The target was the YqcC-like domain-containing protein from Alteromonas.

Target sequence: MSSVYEFELQLDALEHAIKQCGVWPTVKPSQLALASQQPFAVDTMDFVSWLVFIFLKKCRALVAQKQLPPPMEVAPAAQVALSSCEKAIIEILISLDALTHGLSPTTGKE

Starting minibinder sequence: STLFEQLEDALDELRNSTAPEEERFRMWLAAIQITKDIREDIERRGGGSARGIREKRYLRRLRKELLILAPKSAFA

Predicted starting complex, target first:
């Protein structure tokens, strides 16, 4: 469906933005850290590590099955957690959140 | 009364709330807006000052607490 295709394009853009900001994690979290039961794995890893090793992985698995995540609000958490290139990453997360609510990706929309 | 006091109050409300998931989510989003207001206020007043650095450090701690309180509807 076109919304899953758009979601996948935004996942690619997110991965690119993380790399462009120079914040791609250099160390993979342990298996115990990945098993965190806390929101955003906030007890065991930083937010960008959660994006790369948990969020992106889950989202790509869903996209491979032609599915979207349930409605989500990840961009607000990113606004709290991020401090450098946050605008670019946050804007992509806003678009991803919108797609899970059945809305258009933001390209200037309210 | 201060923006930090407002954020502290919002965090206390979230910690103690038995409200339904939708209301907790609304409360969480409101607390996030307070953190944005604080960050803007610190930068407007010279975020590189000794006070600004101290306040950014405290805000970072409170932001981590806010993330721990995120409702499951943020990402299930």
């Amino acid at each position: 469906m076109s919304s899953v295709y758009e979601f996948e394009l935004q996942l690619d853009a997110l991965e690119h933005a993380i790399k462009q900001c120079g914040v791609w994690p250099t160390v993979k979290p342990s298996q115990l850290a990945l098993a965190s039961q806390q929101p955003f794995a906030v007890d065991t890893m930083d937010f960008v590590s959660w994006l790369v090793f948990i969020f992106l992985k889950k989202c790509r698995a869903l996209v491979a099955q032609k599915q979207l995540p349930p409605p989500m609000e990840v961009a607000p958490a990113a606004q709290v957690a991020l401090s450098s290139c946050e605008k670019a990453i946050i804007e992509i997360l806003i678009s991803l959140d919108a797609l899970t609510h059945g809305l258009s990706p933001t390209t200037g929309k309210e | 009364s201060t923006l930090f006091e407002q954020l502290e109050d919002a965090l206390d409300e979230l910690r103690n709330s038995t409200a339904p998931e939708e209301e907790r989510f609304r409360m969480w989003l409101a607390a996030i807006q307070i953190t944005k207001d604080i960050r803007e206020d610190i930068e407007r007043r010279g975020g590189g000052s000794a006070r600004g650095i101290r306040e950014k450090r405290y805000l970072r701690r409170l932001r981590k607490e806010l993330l721990i309180l995120a409702p499951k509807s943020a990402f299930a």

Nothing was measured experimentally; all structures and binding effects are computational predictions.

## Design 1: K36->V/A70->F

The K36->V/A70->F swaps were predicted to destabilize the complex relative to the starting design. Binder K36, in helix 2, had only grazed target Q79, while the binder's loop residue A70 had rested against target P39. The variant could not be placed reliably on the target, so its contacts were unknown. Phenylalanine may have been too large for the alanine site, but the effects of the swaps could not be separated, and neither was kept.

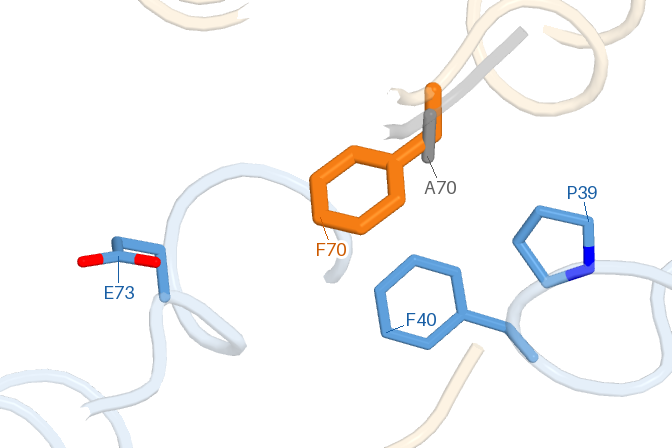
Binder swap A70->F beside target P39, F40 and E73, with the old side chain in gray, the new one in orange and target residues in blue. In every panel, a dashed line is a polar contact in that particular model; only those that persist from model to model count as bonds in the text.

## Design 2: K36->R/L67->F

Predicted affinity decreased after K36->R/L67->F, and the starting design remained the best design so far. Binder L67, in helix 3, had nestled among target F40, V42, A77 and V80. No dependable model of the new complex emerged. Arginine preserved the positive charge at a marginal contact with target Q79, so the rigid ring at binder position 67 seemed the likelier cause, although it was not tested alone.

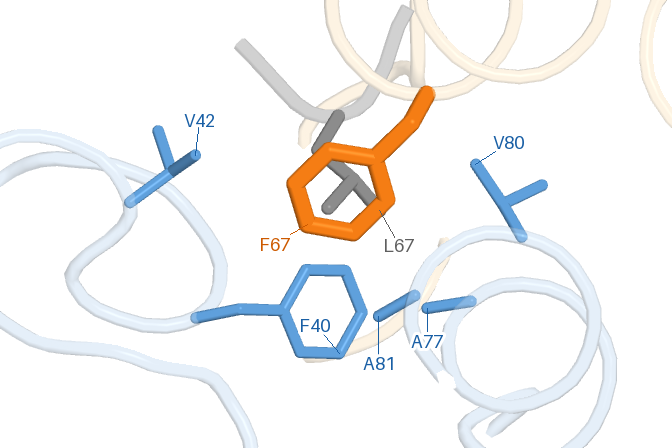
Binder swap L67->F among target F40, V42, A77, V80 and A81.

## Design 3: I32->Y

The predicted change in binding for I32->Y was a decrease, and the swap was dropped. Binder I32, in helix 2, had lain against the nonpolar side chains of target P76 and V80. The variant's placement was uncertain, but a long aromatic side chain with a polar tip plausibly fitted that surface less well than isoleucine.

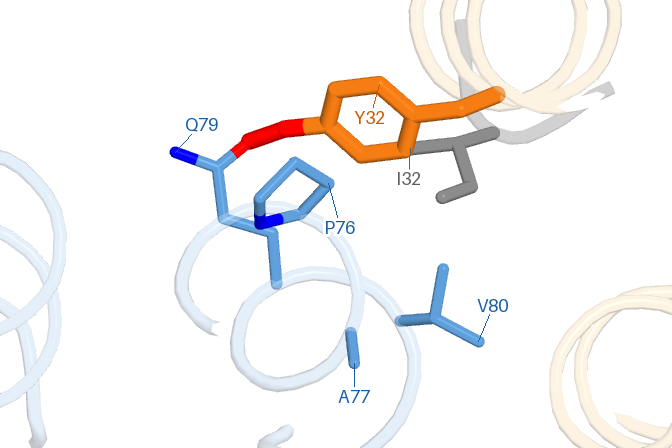
Binder swap I32->Y with target P76, A77, Q79 and V80.

## Design 4: L67->M

The L67->M variant's modelled grip on the target was looser than before, so leucine stayed. Methionine is hydrophobic and close to leucine in size, but it is unbranched and more flexible. Its contacts could not be established, yet the loss suggested that the patch formed by target F40, V42, A77 and V80 was sensitive to shape as well as to hydrophobicity.

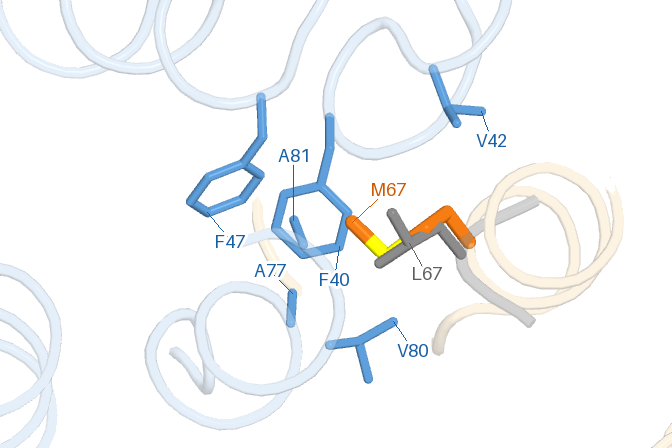
Binder swap L67->M near target F40, V42, F47, A77, V80 and A81.

## Design 5: L29->F

The L29->F form of the binder was predicted to grip the target less tightly and was set aside. Binder L29, in helix 2, had leaned on target P76. Aromatic rings often stack well on proline, but this one may have lacked the room or the angle to do so. There was no trustworthy arrangement of the complex against which to check that idea.

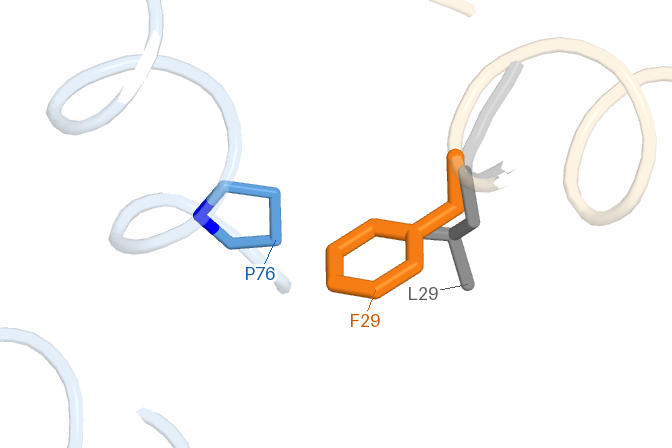
Binder swap L29->F beside target P76, with the variant laid onto the earlier design's pose.

## Design 6: I32->Y/R63->F

According to the model, I32->Y/R63->F probably lowered affinity, and neither swap was retained. Binder R63, in helix 3, had touched target V80 and donated a hydrogen bond to its backbone, which a phenylalanine side chain cannot do. How the variant sat on the target was unresolved. Because tyrosine at binder position 32 had already been unfavorable alone, the result said little about position 63.

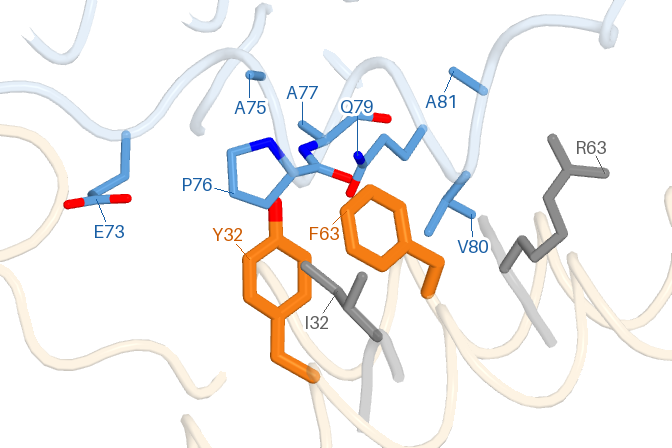
Binder swaps I32->Y/R63->F with target residues including P76, A77, Q79 and V80.

## Design 7: I32->L/L67->Y

The I32->L/L67->Y pair destabilized the computed complex and was discarded. Binder I32 and L67 had both met target V80, approaching it from different helices. The first swap moved a side-chain branch, and the second brought a ring and a hydroxyl to a hydrophobic patch. Crowding or burial of that hydroxyl could have explained the loss, but the new contacts were too uncertain to tell.

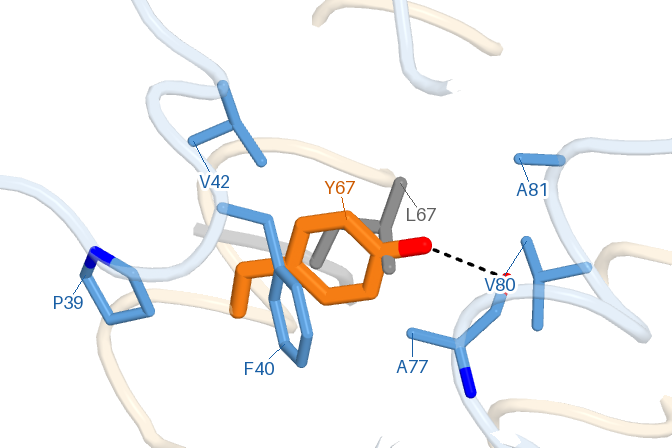
Binder swap L67->Y among target P39, F40, V42, A77, V80 and A81.

## Design 8: L29->A/I68->P

With the starting design still the reference, expected affinity fell after L29->A/I68->P. Binder L29 had contacted target P76, and binder I68, in helix 3, had contacted target V42. Alanine offers less nonpolar surface, while proline lacks the backbone amide hydrogen that helps hold a helix together. Either might have hurt. No clear bound arrangement was found, and both swaps were left behind.

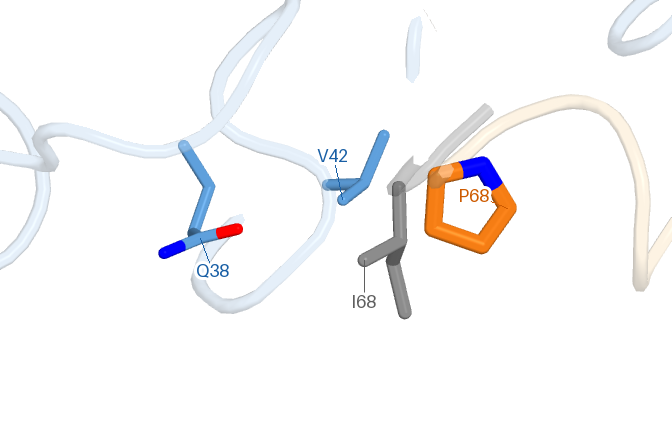
Binder swap I68->P next to target Q38 and V42.

## Design 9: W28->Y

For W28->Y, computed binding went down, so tryptophan was retained. Binder W28, in helix 2, had covered target P76 and A77. The tyrosine variant could not be positioned with confidence. Its smaller ring presumably covered less of that surface, which suggested that aromatic character alone was not enough here.

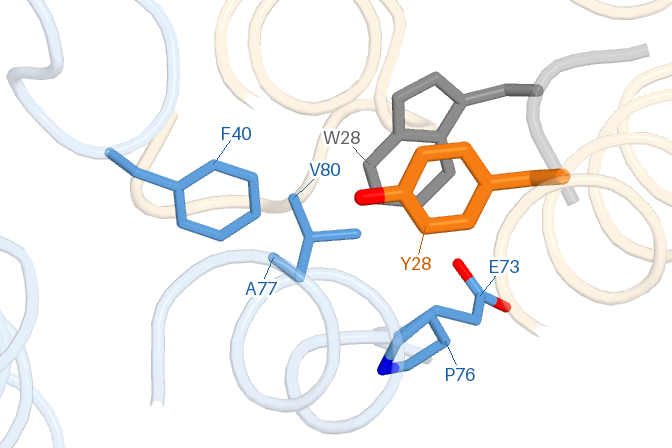
Binder swap W28->Y with target F40, E73, P76, A77 and V80.

## Design 10: I32->V

The I32->V variant's predicted grip was about as tight as before. Valine kept the contact with target V80 but no longer reached target P76. It shares isoleucine's branching close to the backbone and is only one carbon smaller, which may explain why it was tolerated where tyrosine was not. With no clear gain, the swap was not carried forward.

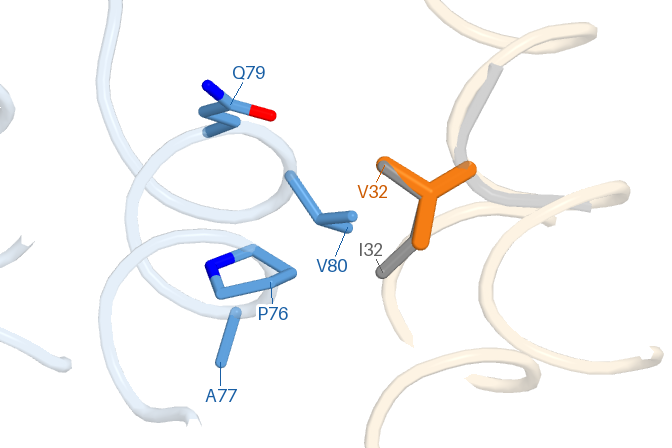
Binder swap I32->V beside target P76, A77, Q79 and V80.

## Design 11: K36->Q/F75->Y

The K36->Q/F75->Y form was modelled as gripping the target about as tightly as the starting design, which stayed in place. Binder Q36 brushed target Q79 much as lysine had. The binder's loop residue F75 had sat against target W50, F55, K58, M72 and V74, whereas Y75 lay against target P39 and F40. The backbone hydrogen bond with target E73 also passed from binder A74 to S73. The loop thus appeared able to trade one set of contacts for another at little net cost.

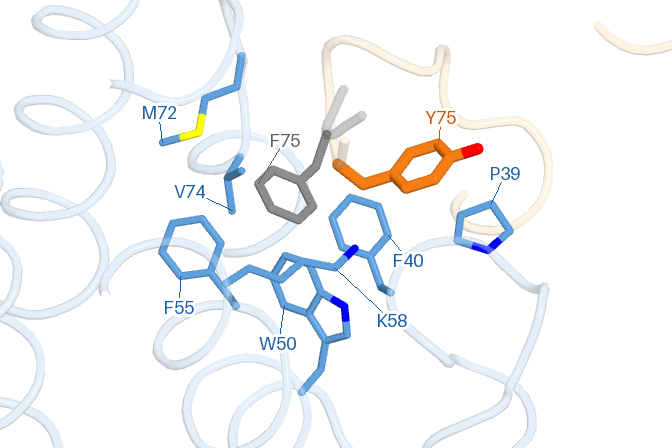
Binder swap F75->Y with target P39, F40, W50, F55, K58, M72 and V74.

## Design 12: K64->A

The K64->A swap was predicted to make the complex less stable and was rejected. Binder K64, in helix 3, had pressed against target V42. Lysine's charged tip sits on a long hydrocarbon stem that can cover a nonpolar neighbor, and alanine would lose that reach. This remained an inference, since the variant's binding geometry was unclear.

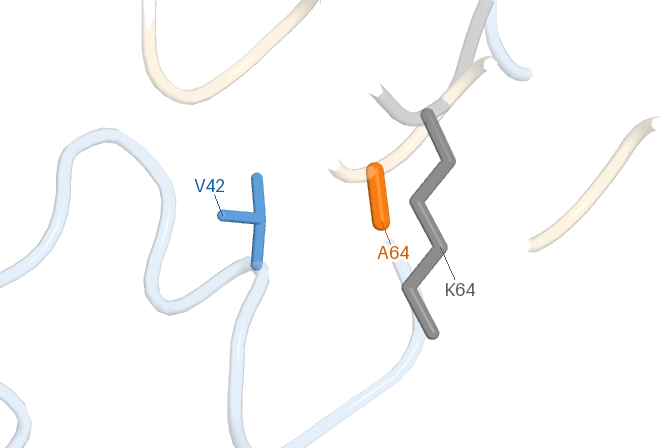
Binder swap K64->A next to target V42.

## Design 13: I32->V/L67->Y

Computed affinity decreased following I32->V/L67->Y, leaving the best design so far unchanged. No reliable contacts could be assigned. Valine at binder position 32 had been roughly neutral alone, so the tyrosine was the probable cause, perhaps because it could not fit where leucine had met target F40, V42, A77 and V80.

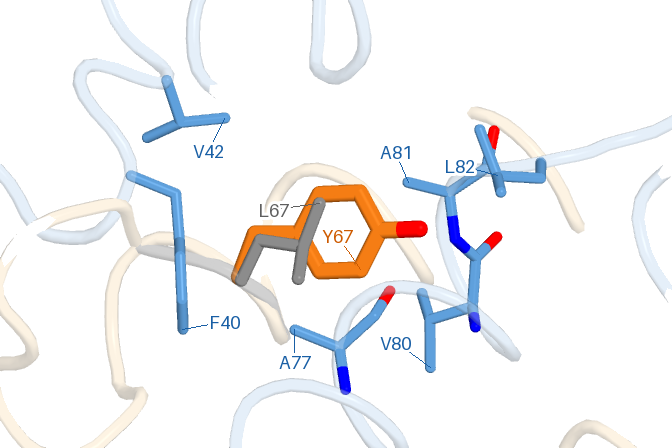
Binder swap L67->Y near target F40, V42, A77, V80, A81 and L82, with the variant laid onto the earlier design's pose.

## Design 14: L67->F/A74->L

The predicted change in binding for L67->F/A74->L was a large decrease, and both swaps were dropped. The binder's loop residue A74 had shared a backbone hydrogen bond with target E73. Leucine can make the same bond, but its bulk may have disturbed the loop while the ring at binder position 67 crowded the patch around target F40. Without a credible bound structure or either swap tested alone, the loss could not be divided between them.

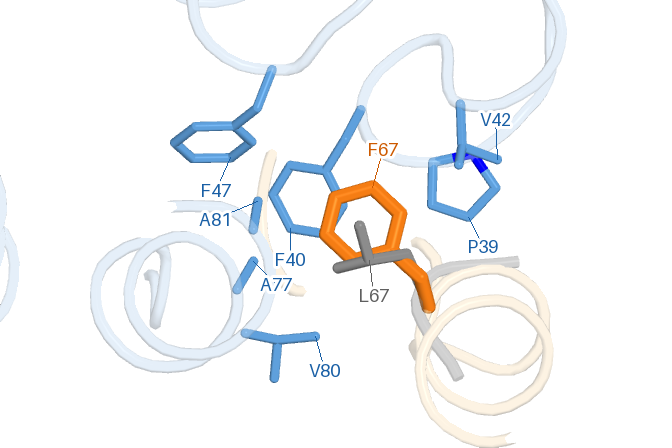
Binder swap L67->F among target residues including F40, V42, A77 and V80.

## Design 15: A70->V

The A70->V variant's grip was expected to be looser than the starting design's, so alanine stayed. The loop's new position against target P39 could not be determined. Both this design and the earlier one carrying phenylalanine at binder position 70 fared worse, consistent with a site that had room for little more than a methyl group.

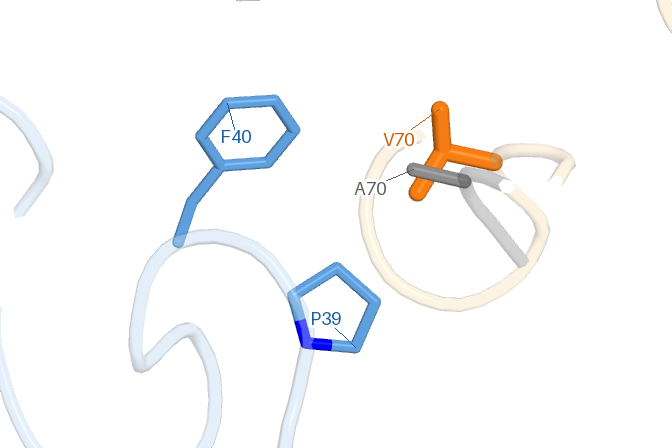
Binder swap A70->V beside target P39 and F40.

## Design 16: R63->I

The R63->I form of the binder was predicted to grip the target far more tightly and became the best design so far. Isoleucine gave up arginine's hydrogen bond to the backbone of target V80 but stayed in contact with that residue. A compact hydrocarbon may have suited the valine better than a flexible, charged side chain that is costly to remove from water.

Other contacts shifted too. Binder T35 met target V80, binder K36 formed a hydrogen bond to target Q79, and the backbone bond with target E73 moved from binder A74 to S73. Binder F75 lost contact with target W50 and F55. The gain may therefore have reflected a wider resettling of the interface.

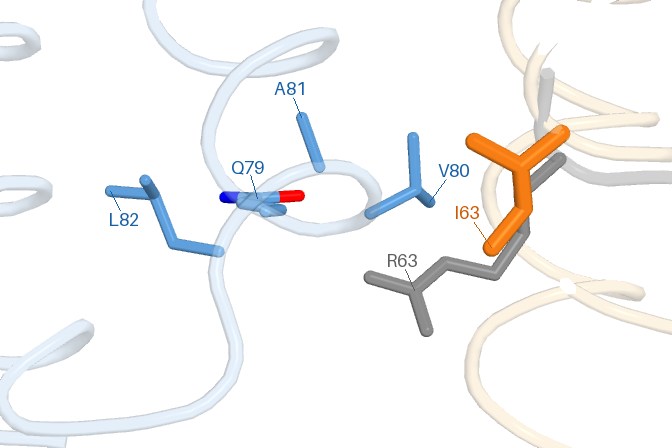
Binder swap R63->I with target Q79, V80, A81 and L82.

## Design 17: F25->L/I68->A

By the model's estimate, adding F25->L/I68->A probably boosted affinity over the R63->I design, and both swaps were carried forward. Binder L25, in helix 2, lay against target E73 as phenylalanine had. Binder A68 only skimmed target Q38, P39 and V42, where isoleucine had rested on V42. Meanwhile, binder W28 exchanged target P76 for F40, and the backbone bond with target E73 returned from binder S73 to A74. Smaller side chains may have let the helices settle differently, but the contacts did not clearly explain the gain or assign it to either swap.

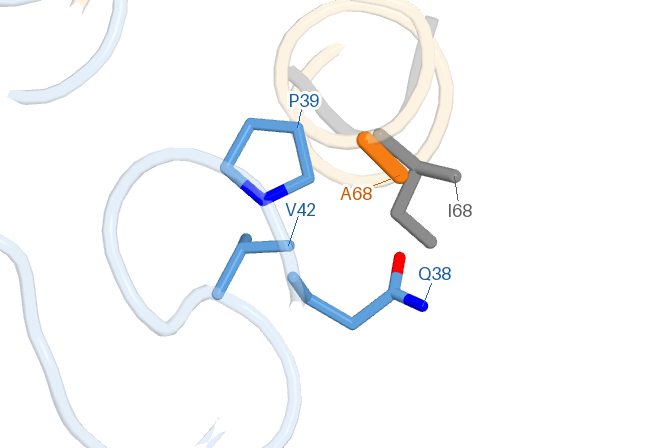
Binder swap I68->A near target Q38, P39 and V42.

## Design 18: L25->M/K36->L

The L25->M/K36->L swaps stabilized the predicted complex relative to the best design so far and were kept. Binder M25 maintained the contact with target E73. Binder L36 lost lysine's hydrogen bond to target Q79 but lay against both Q79 and V80, plausibly extending the nonpolar cover over that valine. Binder W28 regained target P76, and binder F75 left target P39 and F40 and returned to W50 and F55. Neither swap was tested alone, so the improvement belonged to the pair.

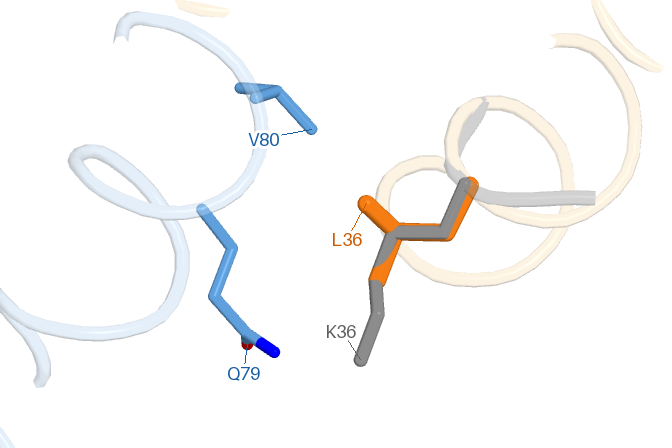
Binder swap K36->L beside target Q79 and V80.

## The best design overall

Design 18 was the best overall, with far better predicted binding than the starting design and a confidently modelled interface. Its net swaps were F25->M/K36->L/R63->I/I68->A.

Final sequence: STLFEQLEDALDELRNSTAPEEERMRMWLAAIQITLDIREDIERRGGGSARGIREKRYLRRLIKELLALAPKSAFA

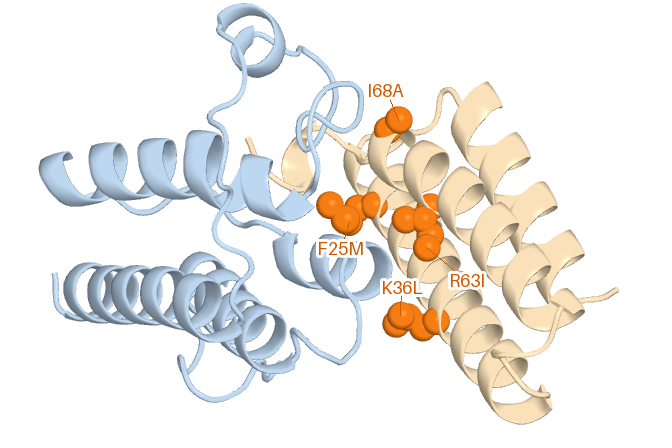
The whole final complex, with the target in pale blue, the binder in pale orange and the side chains that differ from the start as orange spheres.

## What the predictions favored

The predictions favored compact, largely nonpolar cover for the target helix bearing P76, A77, Q79 and V80. Binder W28, L29 and I32 covered target P76, while binder I32, T35, L36 and I63 gathered around target V80. Tryptophan was preferred to tyrosine at binder position 28, position 32 accepted isoleucine or valine, and isoleucine in place of arginine at 63 gave the only gain traceable to a single swap. Side-chain hydrogen bonds from binder positions 36 and 63 were dispensable. The final design still had hydrogen bonds from binder R39, which was never varied, to the backbone of target Q79 and V80, and between the backbones of binder A74 and target E73.

Against the target loop bearing P39, F40 and V42, the favored binder residues were leucine at 67, a small alanine at 70 and a long lysine at 64. Alanine at binder position 68 and methionine at 25, the latter facing target E73, were supported only as parts of paired swaps. Binder F75 supplied an aromatic ring to target W50, F55, K58, C59, M72 and V74, although a design with tyrosine there fared about as well through other contacts.

On the starting design, the predictions disfavored variants with aromatic rings at binder positions 29, 32 or 67, methionine at 67, larger side chains at 70 or alanine at 64, as well as alanine at 29 combined with proline at 68. Overall, they favored closely fitting aliphatic side chains around target V80 over added bulk at sites that were already filled.